Target, toxin YoeB: MQPKFSDHAWEDYLYWHETDRKQVKRINALIEDIRRHPFEGIGKPEPLKHQLSGFWSRRIDDRHRLVYAVDGDDILIAQCRDHY

Starting antibody Fv: VH: QVQLVESGGGVVRPGRSLRLSCAASGFTFSDYRMNWVRQAPGKGLEWVAYISSRYRLTYYRDSVKGRFTISRDDSKNTLYLQMNSLRTEDTAVYYCARRDIGSFTNGGWKGPGDVWGLGTTVTVSS VL: DIVMTQSPLSLSVTPGEPASISCRSSQSLLLSIVSFFLDWYLQKPGHSPQLLIYLASIRASGVPDRFSGSGSGTEYTLKISRVEAEDVGVYYCMQMYLSTITFGQGTKLEIK

Co-folded model of the target and the binder:
Amino acid sequence: MQPKFSDHAWEDYLYWHETDRKQVKRINALIEDIRRHPFEGIGKPEPLKHQLSGFWSRRIDDRHRLVYAVDGDDILIAQCRDHY
Amino acid sequence: QVQLVESGGGVVRPGRSLRLSCAASGFTFSDYRMNWVRQAPGKGLEWVAYISSRYRLTYYRDSVKGRFTISRDDSKNTLYLQMNSLRTEDTAVYYCARRDIGSFTNGGWKGPGDVWGLGTTVTVSS
Amino acid sequence: DIVMTQSPLSLSVTPGEPASISCRSSQSLLLSIVSFFLDWYLQKPGHSPQLLIYLASIRASGVPDRFSGSGSGTEYTLKISRVEAEDVGVYYCMQMYLSTITFGQGTKLEIK
Repeated sequence: MQPKFSDHAWEDYLYWHETDRKQVKRINALIEDIRRHPFEGIGKPEPLKHQLSGFWSRRIDDRHRLVYAVDGDDILIAQCRDHY
Repeated sequence: QVQLVESGGGVVRPGRSLRLSCAASGFTFSDYRMNWVRQAPGKGLEWVAYISSRYRLTYYRDSVKGRFTISRDDSKNTLYLQMNSLRTEDTAVYYCARRDIGSFTNGGWKGPGDVWGLGTTVTVSS
Repeated sequence: DIVMTQSPLSLSVTPGEPASISCRSSQSLLLSIVSFFLDWYLQKPGHSPQLLIYLASIRASGVPDRFSGSGSGTEYTLKISRVEAEDVGVYYCMQMYLSTITFGQGTKLEIK
């Protein structure tokens, strides 16, 4: 099943595709791991608080985060560049 | 009310230039990626160009690459298409279009909406 | 470039009867966990296009439930369970992969 991107997240994904293909590979690996283990696994999964309550993060690298939620079988991608 | 209004179409000879404009209203223009789509008389839809909202990324169909330039002015809520070295096959109605990917709301993920202008006509003939 | 091929190119339907339109891509749209978007659009006579179906099978807001989409890989189908007079127009499939967008050539639906 294909992950569902917000407009923000899709812009981030295109940015990486144009500037750093290693980051695209990392993001894809994180999404695949989320499919198998939504709340544990690679990238130090952490639940988010406050206005992002209900979302989780995984580390792309020391500066960048994949922010996501799980809704049934859907993986919802909120952003995949910068820190929240 | 969300609205896109194209302008700048006309009749020109091959090899000349035109600049199309698309005035946006009713939404925060700078948040959205934007497209030009064209439709030749009696033909189907053909995507022309895309510009990102945040990263100044631009993309073009191969047949217009190098001749057309998509740009935006977020302070004026306006999308542009500069068309140089026009050819007869560029004759079409040109639509400005916003095609969302998706957004998050109280109820979770909300899928895309789309917004199209009514189009502006470009005719390239000798 | 990916070519999107629609069939049929023209369709004449008795009101109340079903209609089916297929769309075939020249390459699979399932290239990775993040794959192509597959949309269906309707352009009614004298109007701009409007989104009907996105992600192959999900109806856009306000689209009646008589419209449904299905398919994966290279083969996709739009179905109308009971055609109404307001459904007249040209139907397009569209793929969006990253930065590229390709439309099918369109299917004109008319009422007999």

The site centred on the YoeB helix running from D7 to E18, flanked by strand residues such as K4, F5 and L76 and by a second helix bearing N28 and I31. In the starting model, CDR-H2 lay along E11 to E18, CDR-H3 reached from D7 onto the strands, and the light chain met W10, Y13 and the second helix.

Binder residues carry H: or L: for the heavy or light chain and are numbered sequentially along it, while target residues have no prefix. Every structure here, and every gain, loss or lack of change in binding, was computed rather than measured.

## Design 1: L:L98D

The L:L98D variant was predicted to bind worse than the starting design, our first reference. The CDR-L3 leucine had rested against Y13, L14 and H17, whereas the aspartate found no lasting partner. A short, charged side chain probably suited this largely nonpolar patch poorly.

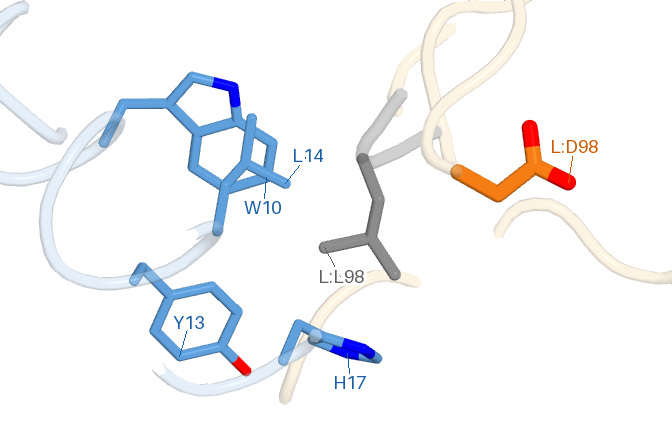
L:L98D is shown near W10, Y13, L14 and H17, with the old side chain gray, the new one orange and target residues blue. Dashes in these pictures mark polar contacts in a single prediction; the discussion ignores those that don't recur across predictions.

## Design 2: H:D100Y + L:S35Q

The computed verdict on H:D100Y + L:S35Q was reduced binding. In CDR-H3, tyrosine replaced a like-charge approach to D7 with packing, while the CDR-L1 glutamine only grazed Q2, as the serine had. That looked favorable locally, but H:W109 lost its hydrogen bond to the F5 backbone and L:V34 left Y13. Neither mutation could be blamed separately.

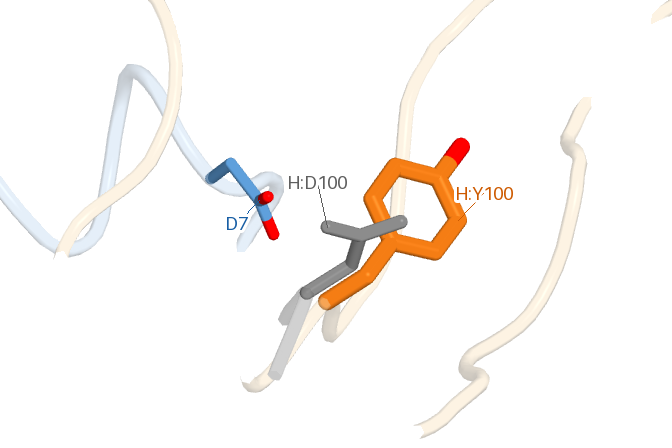
H:D100Y is shown beside target D7.

## Design 3: H:W109I

With H:W109I in the binder, predicted affinity fell sharply. The CDR-H3 tryptophan had lain against K4 and L76 and hydrogen-bonded to the F5 backbone. The variant could not be placed reliably, so its contacts were unknown, but isoleucine lacks both the broad ring and the side-chain donor that probably secured this strand.

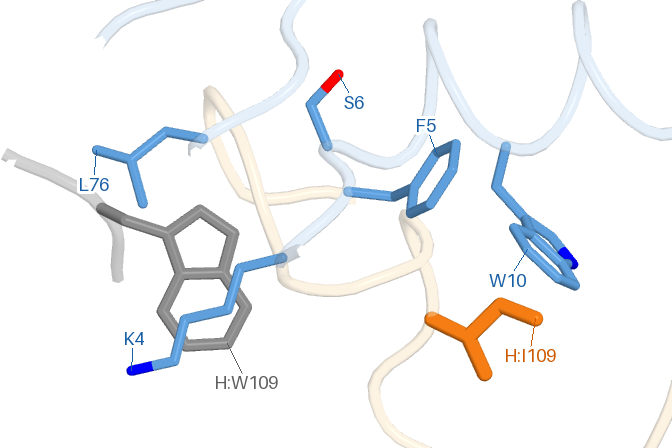
H:W109I is overlaid on the reference pose, near target K4, F5, S6, W10 and L76.

## Design 4: L:S35T

Against the target, L:S35T was predicted to perform about on par with the reference. Threonine turned a glancing approach to Q2 into packing and a hydrogen bond. The added contacts brought no evident benefit, and the serine stayed.

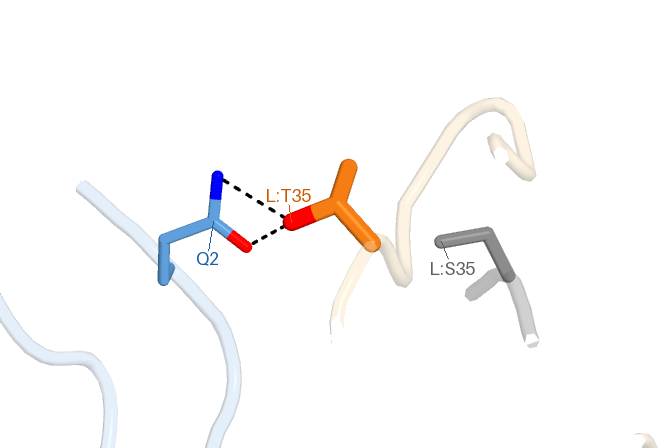
L:S35T is shown beside target Q2, with the old binder laid onto the new pose.

## Design 5: H:D100K + H:W109V

Carrying H:D100K + H:W109V, the binder was severely impaired in modelled binding. Lysine might in principle have complemented D7, but no trustworthy pose emerged to show it. Losing the tryptophan's hold on K4, F5 and L76 was the likelier cause given design 3, although the pair did not isolate it.

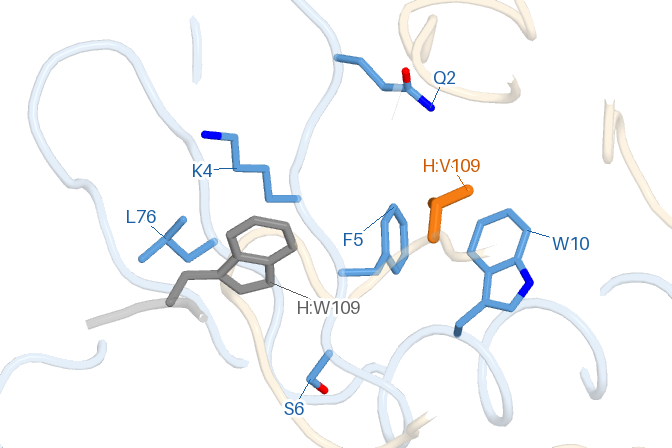
H:W109V is overlaid on the reference pose, near target Q2, K4, F5, S6, W10 and L76.

## Design 6: H:D100Y + H:F104W

For H:D100Y + H:F104W, the predicted interface was weaker. Tyrosine again leaned on D7. H:F104 had fitted among S6, F55, L76, I77 and A78, and tryptophan kept only F55, L76 and A78. H:I101 also lost packing against F5 and D7, and H:W109 its bond to F5, suggesting that the bulkier pair unsettled CDR-H3.

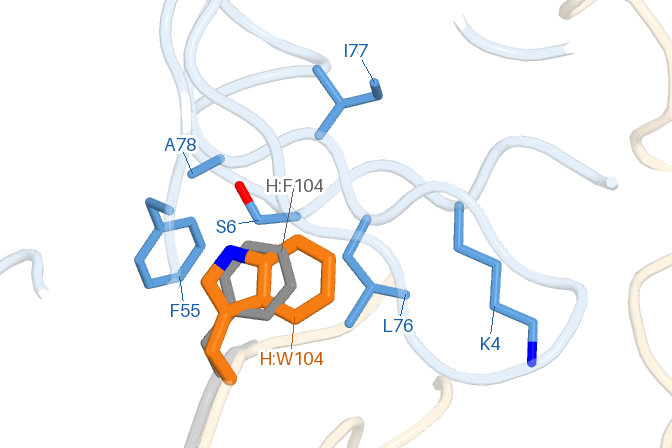
H:F104W is shown among target K4, S6, F55, L76, I77 and A78.

## Design 7: H:S52G

The verdict on H:S52G was improved predicted binding. This CDR-H2 position hardly reached E11 before or after, but H:R54 now settled against E11 and H:G102 gained a backbone hydrogen bond to D7. Glycine may have given the loop room or flexibility to seat better on the helix. This design became the reference.

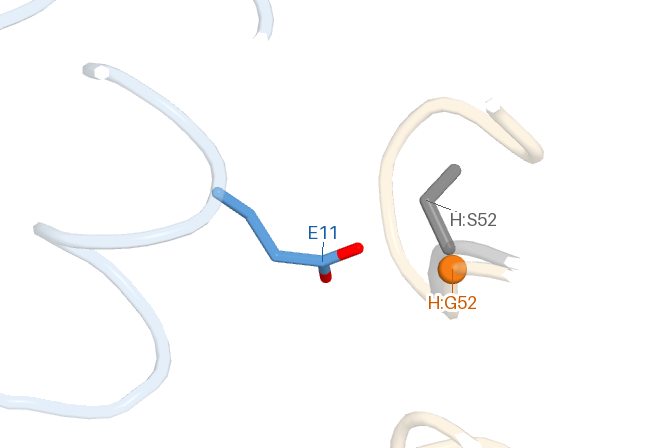
H:S52G is shown beside target E11.

## Design 8: H:S53A + L:S35L

When H:S53A + L:S35L went in, computed affinity rose. Alanine gave up the serine's side-chain hydrogen bond to E11 but kept the backbone one, and leucine made no persistent contact where serine had brushed Q2. Elsewhere H:W109 gained packing against F5 and S6, while H:I101 lost S6 and H:F104 lost I77. These exchanges did not clearly explain the gain. Both mutations were carried forward.

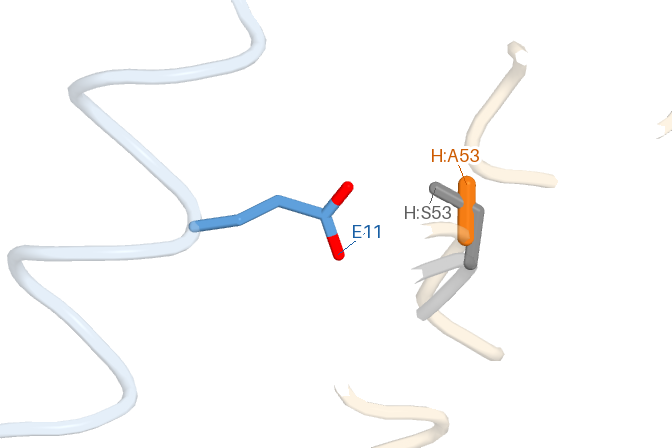
H:S53A is shown beside target E11.

## Design 9: H:G113K

In the prediction, H:G113K performed much like the reference. Neither residue at this CDR-H3 position engaged the target steadily, and the contact shifts elsewhere in the loop apparently balanced out. The mutation was not kept.

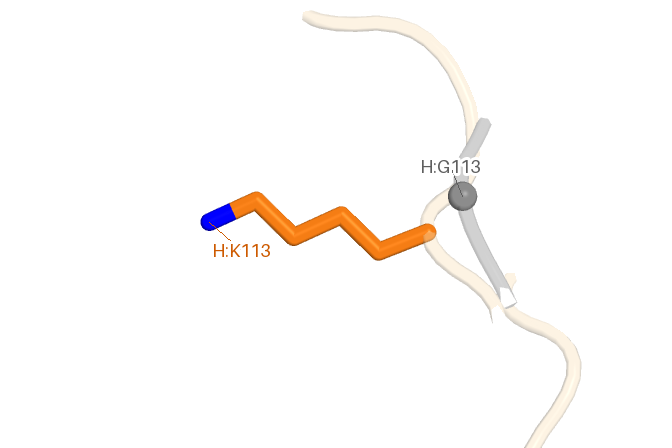
H:G113K is shown with no target residue close enough to draw.

## Design 10: H:I101H + H:W109Y

With H:I101H + H:W109Y, the binder was expected to be greatly impaired relative to the reference. Isoleucine had contacted F5 and W10, with a backbone hydrogen bond to D7, and tryptophan had covered K4, F5, S6 and L76. The variant's placement was too uncertain to interpret. More polar rings may have fitted this surface badly, but their individual effects were unresolved.

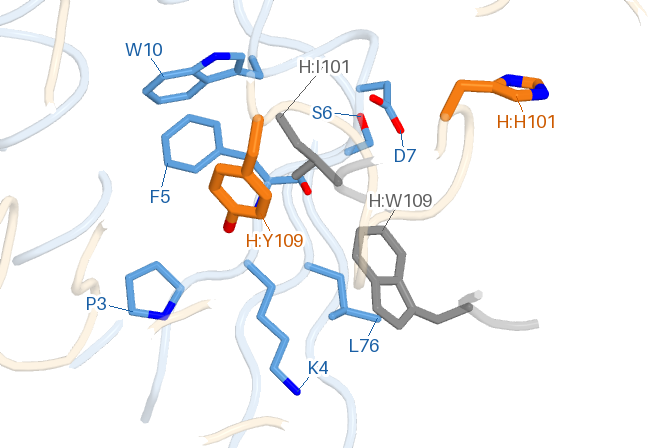
H:I101H + H:W109Y is overlaid on the reference pose, near target P3 to D7, W10 and L76.

## Design 11: H:R33N + L:V34S

The H:R33N + L:V34S variant was modelled as binding better. In the reference, the CDR-H1 arginine had formed a salt bridge with D7 and lain against E11, and asparagine kept only the E11 contact. The light-chain valine had touched F5 and I31, whereas serine merely skirted Q2, P3, E32 and R35.

Meanwhile L:L31 gained W10, L:S32 hydrogen-bonded to N28, H:I101 regained S6, and H:D100 no longer sat close to D7. A reseated CDR-L1 and less charge repulsion plausibly outweighed the losses. The pair entered the reference together, with neither earning separate credit.

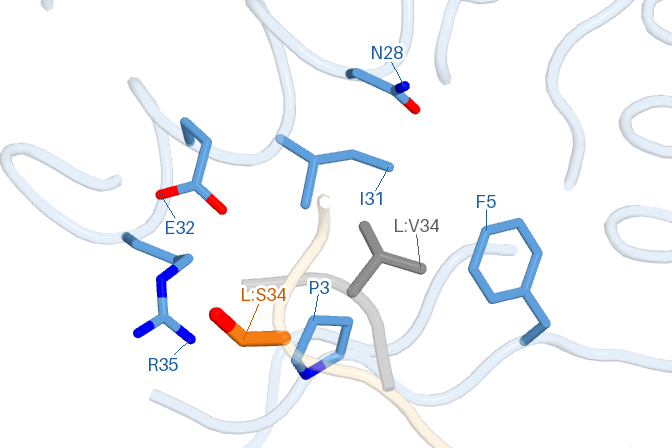
L:V34S is shown near target P3, F5, N28, I31, E32 and R35.

## Design 12: H:I101P + L:I33L

The computed verdict on H:I101P + L:I33L was greatly reduced binding. H:I101 had spanned F5, S6, D7 and W10, and L:I33 had nestled against F5, N28 and I31. No dependable pose was obtained. Proline restricts the backbone and lacks an amide hydrogen, so it may have broken the backbone bond to D7, though leucine's different branching could also have mattered.

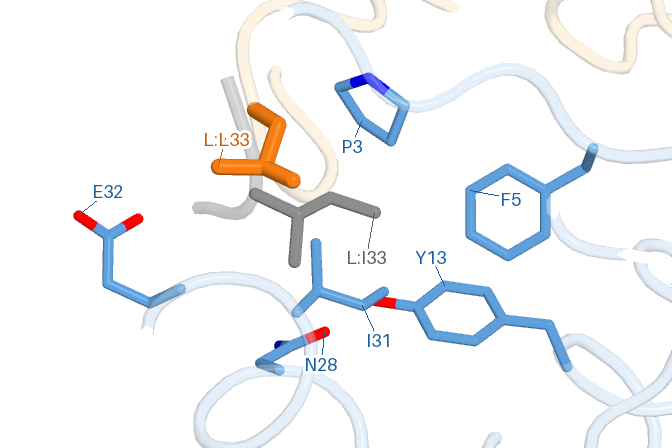
L:I33L is shown near target P3, F5, Y13, N28, I31 and E32.

## Design 13: H:L57H

Putting H:L57H into the binder lowered its predicted affinity. The CDR-H2 leucine had lain across L14 and E18, but histidine only skimmed Y15 and E18. Nearby H:Y55 gained hydrogen bonds to E11 and R81 while losing packing against D12. The new polar contacts apparently could not replace the nonpolar cover over L14.

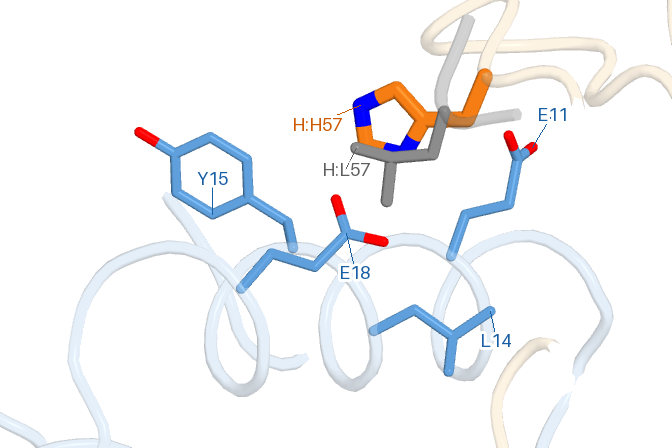
H:L57H is shown near target E11, L14, Y15 and E18.

## Design 14: L:L98D

Tried in this later background, L:L98D was predicted to perform far worse than the reference. The leucine's packing against Y13, L14 and H17 gave way to marginal contact with W10, L14 and H17, and L:L31 lost W10. Together with design 1, this pointed to a need for a hydrophobic side chain here.

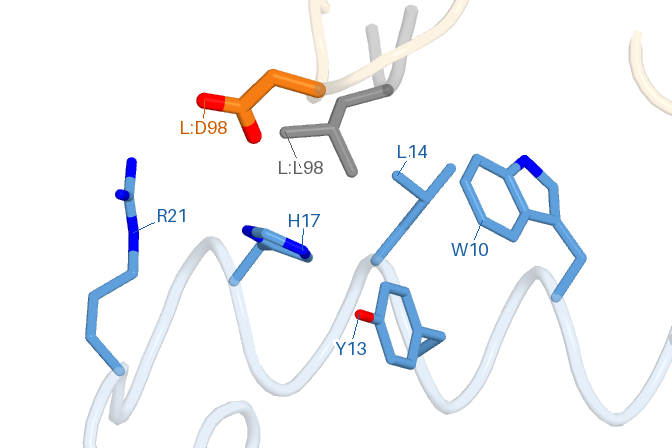
L:L98D is shown near target W10, Y13, L14, H17 and R21.

## Design 15: H:G52K

Carrying H:G52K, the binder was heavily impaired in predicted binding. Lysine pressed against E11, which glycine had scarcely reached, and H:A53 and H:R54 lost their backbone hydrogen bonds to that residue. H:R54 gained a salt bridge with D12 but also approached the like-charged R81. The long side chain probably displaced the loop, consistent with glycine having outperformed serine.

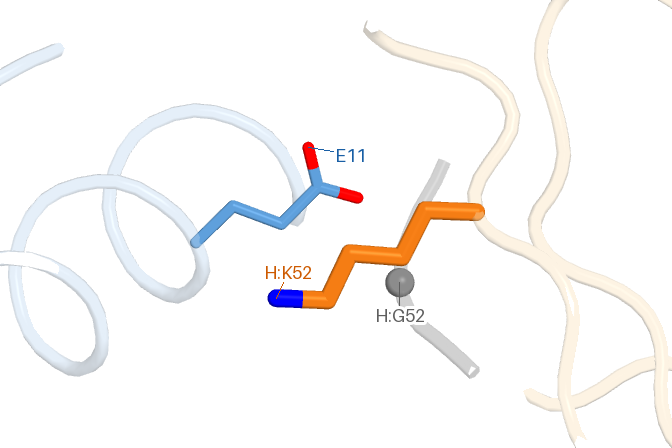
H:G52K is shown beside target E11.

## What YoeB wants from a binder

The best was design 11, which combined H:R33N + H:S52G + H:S53A + L:V34S + L:S35L and was predicted to bind far better than the start, with a confidently modelled interface.

Its sequence: VH: QVQLVESGGGVVRPGRSLRLSCAASGFTFSDYNMNWVRQAPGKGLEWVAYIGARYRLTYYRDSVKGRFTISRDDSKNTLYLQMNSLRTEDTAVYYCARRDIGSFTNGGWKGPGDVWGLGTTVTVSS VL: DIVMTQSPLSLSVTPGEPASISCRSSQSLLLSISLFFLDWYLQKPGHSPQLLIYLASIRASGVPDRFSGSGSGTEYTLKISRVEAEDVGVYYCMQMYLSTITFGQGTKLEIK

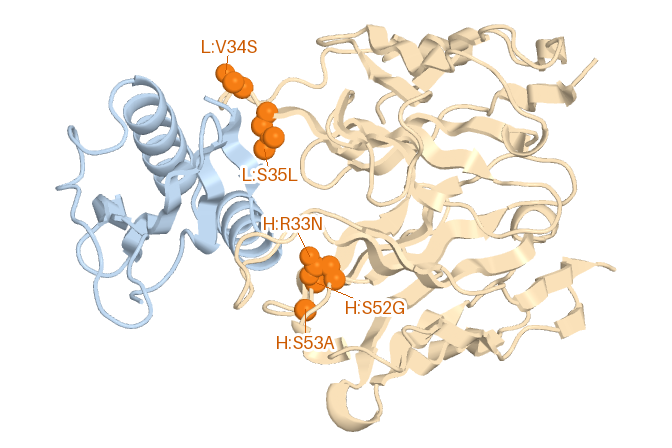
The final complex is shown with YoeB pale blue, the binder pale orange and side chains that differ from the start as orange spheres.

The predictions favored nonpolar cover over the strands and the adjoining helix face. The clearest cases were tryptophan at H:109 over K4 to S6 and L76, leucine at L:98 against Y13, L14 and H17, and leucine at H:57 over L14. H:I101, H:F104 and L:I33 also looked worth keeping, although they were changed only in paired mutations.

Around E11, the models favored a compact CDR-H2, with glycine at H:52 and the backbone of H:53 and H:54 free to hydrogen-bond. H:Y55 and H:Y59 supplied bonds to D12 and E18, and the backbone of H:101 and H:102 held D7. Alanine at H:53 with leucine at L:35, and asparagine at H:33 with serine at L:34, were supported as pairs.

The predictions argued against shrinking H:W109, putting an acid at L:98, making H:57 polar or crowding H:52. They also gave little reason to chase an extra hydrogen bond or salt bridge at the cost of existing packing or backbone contacts.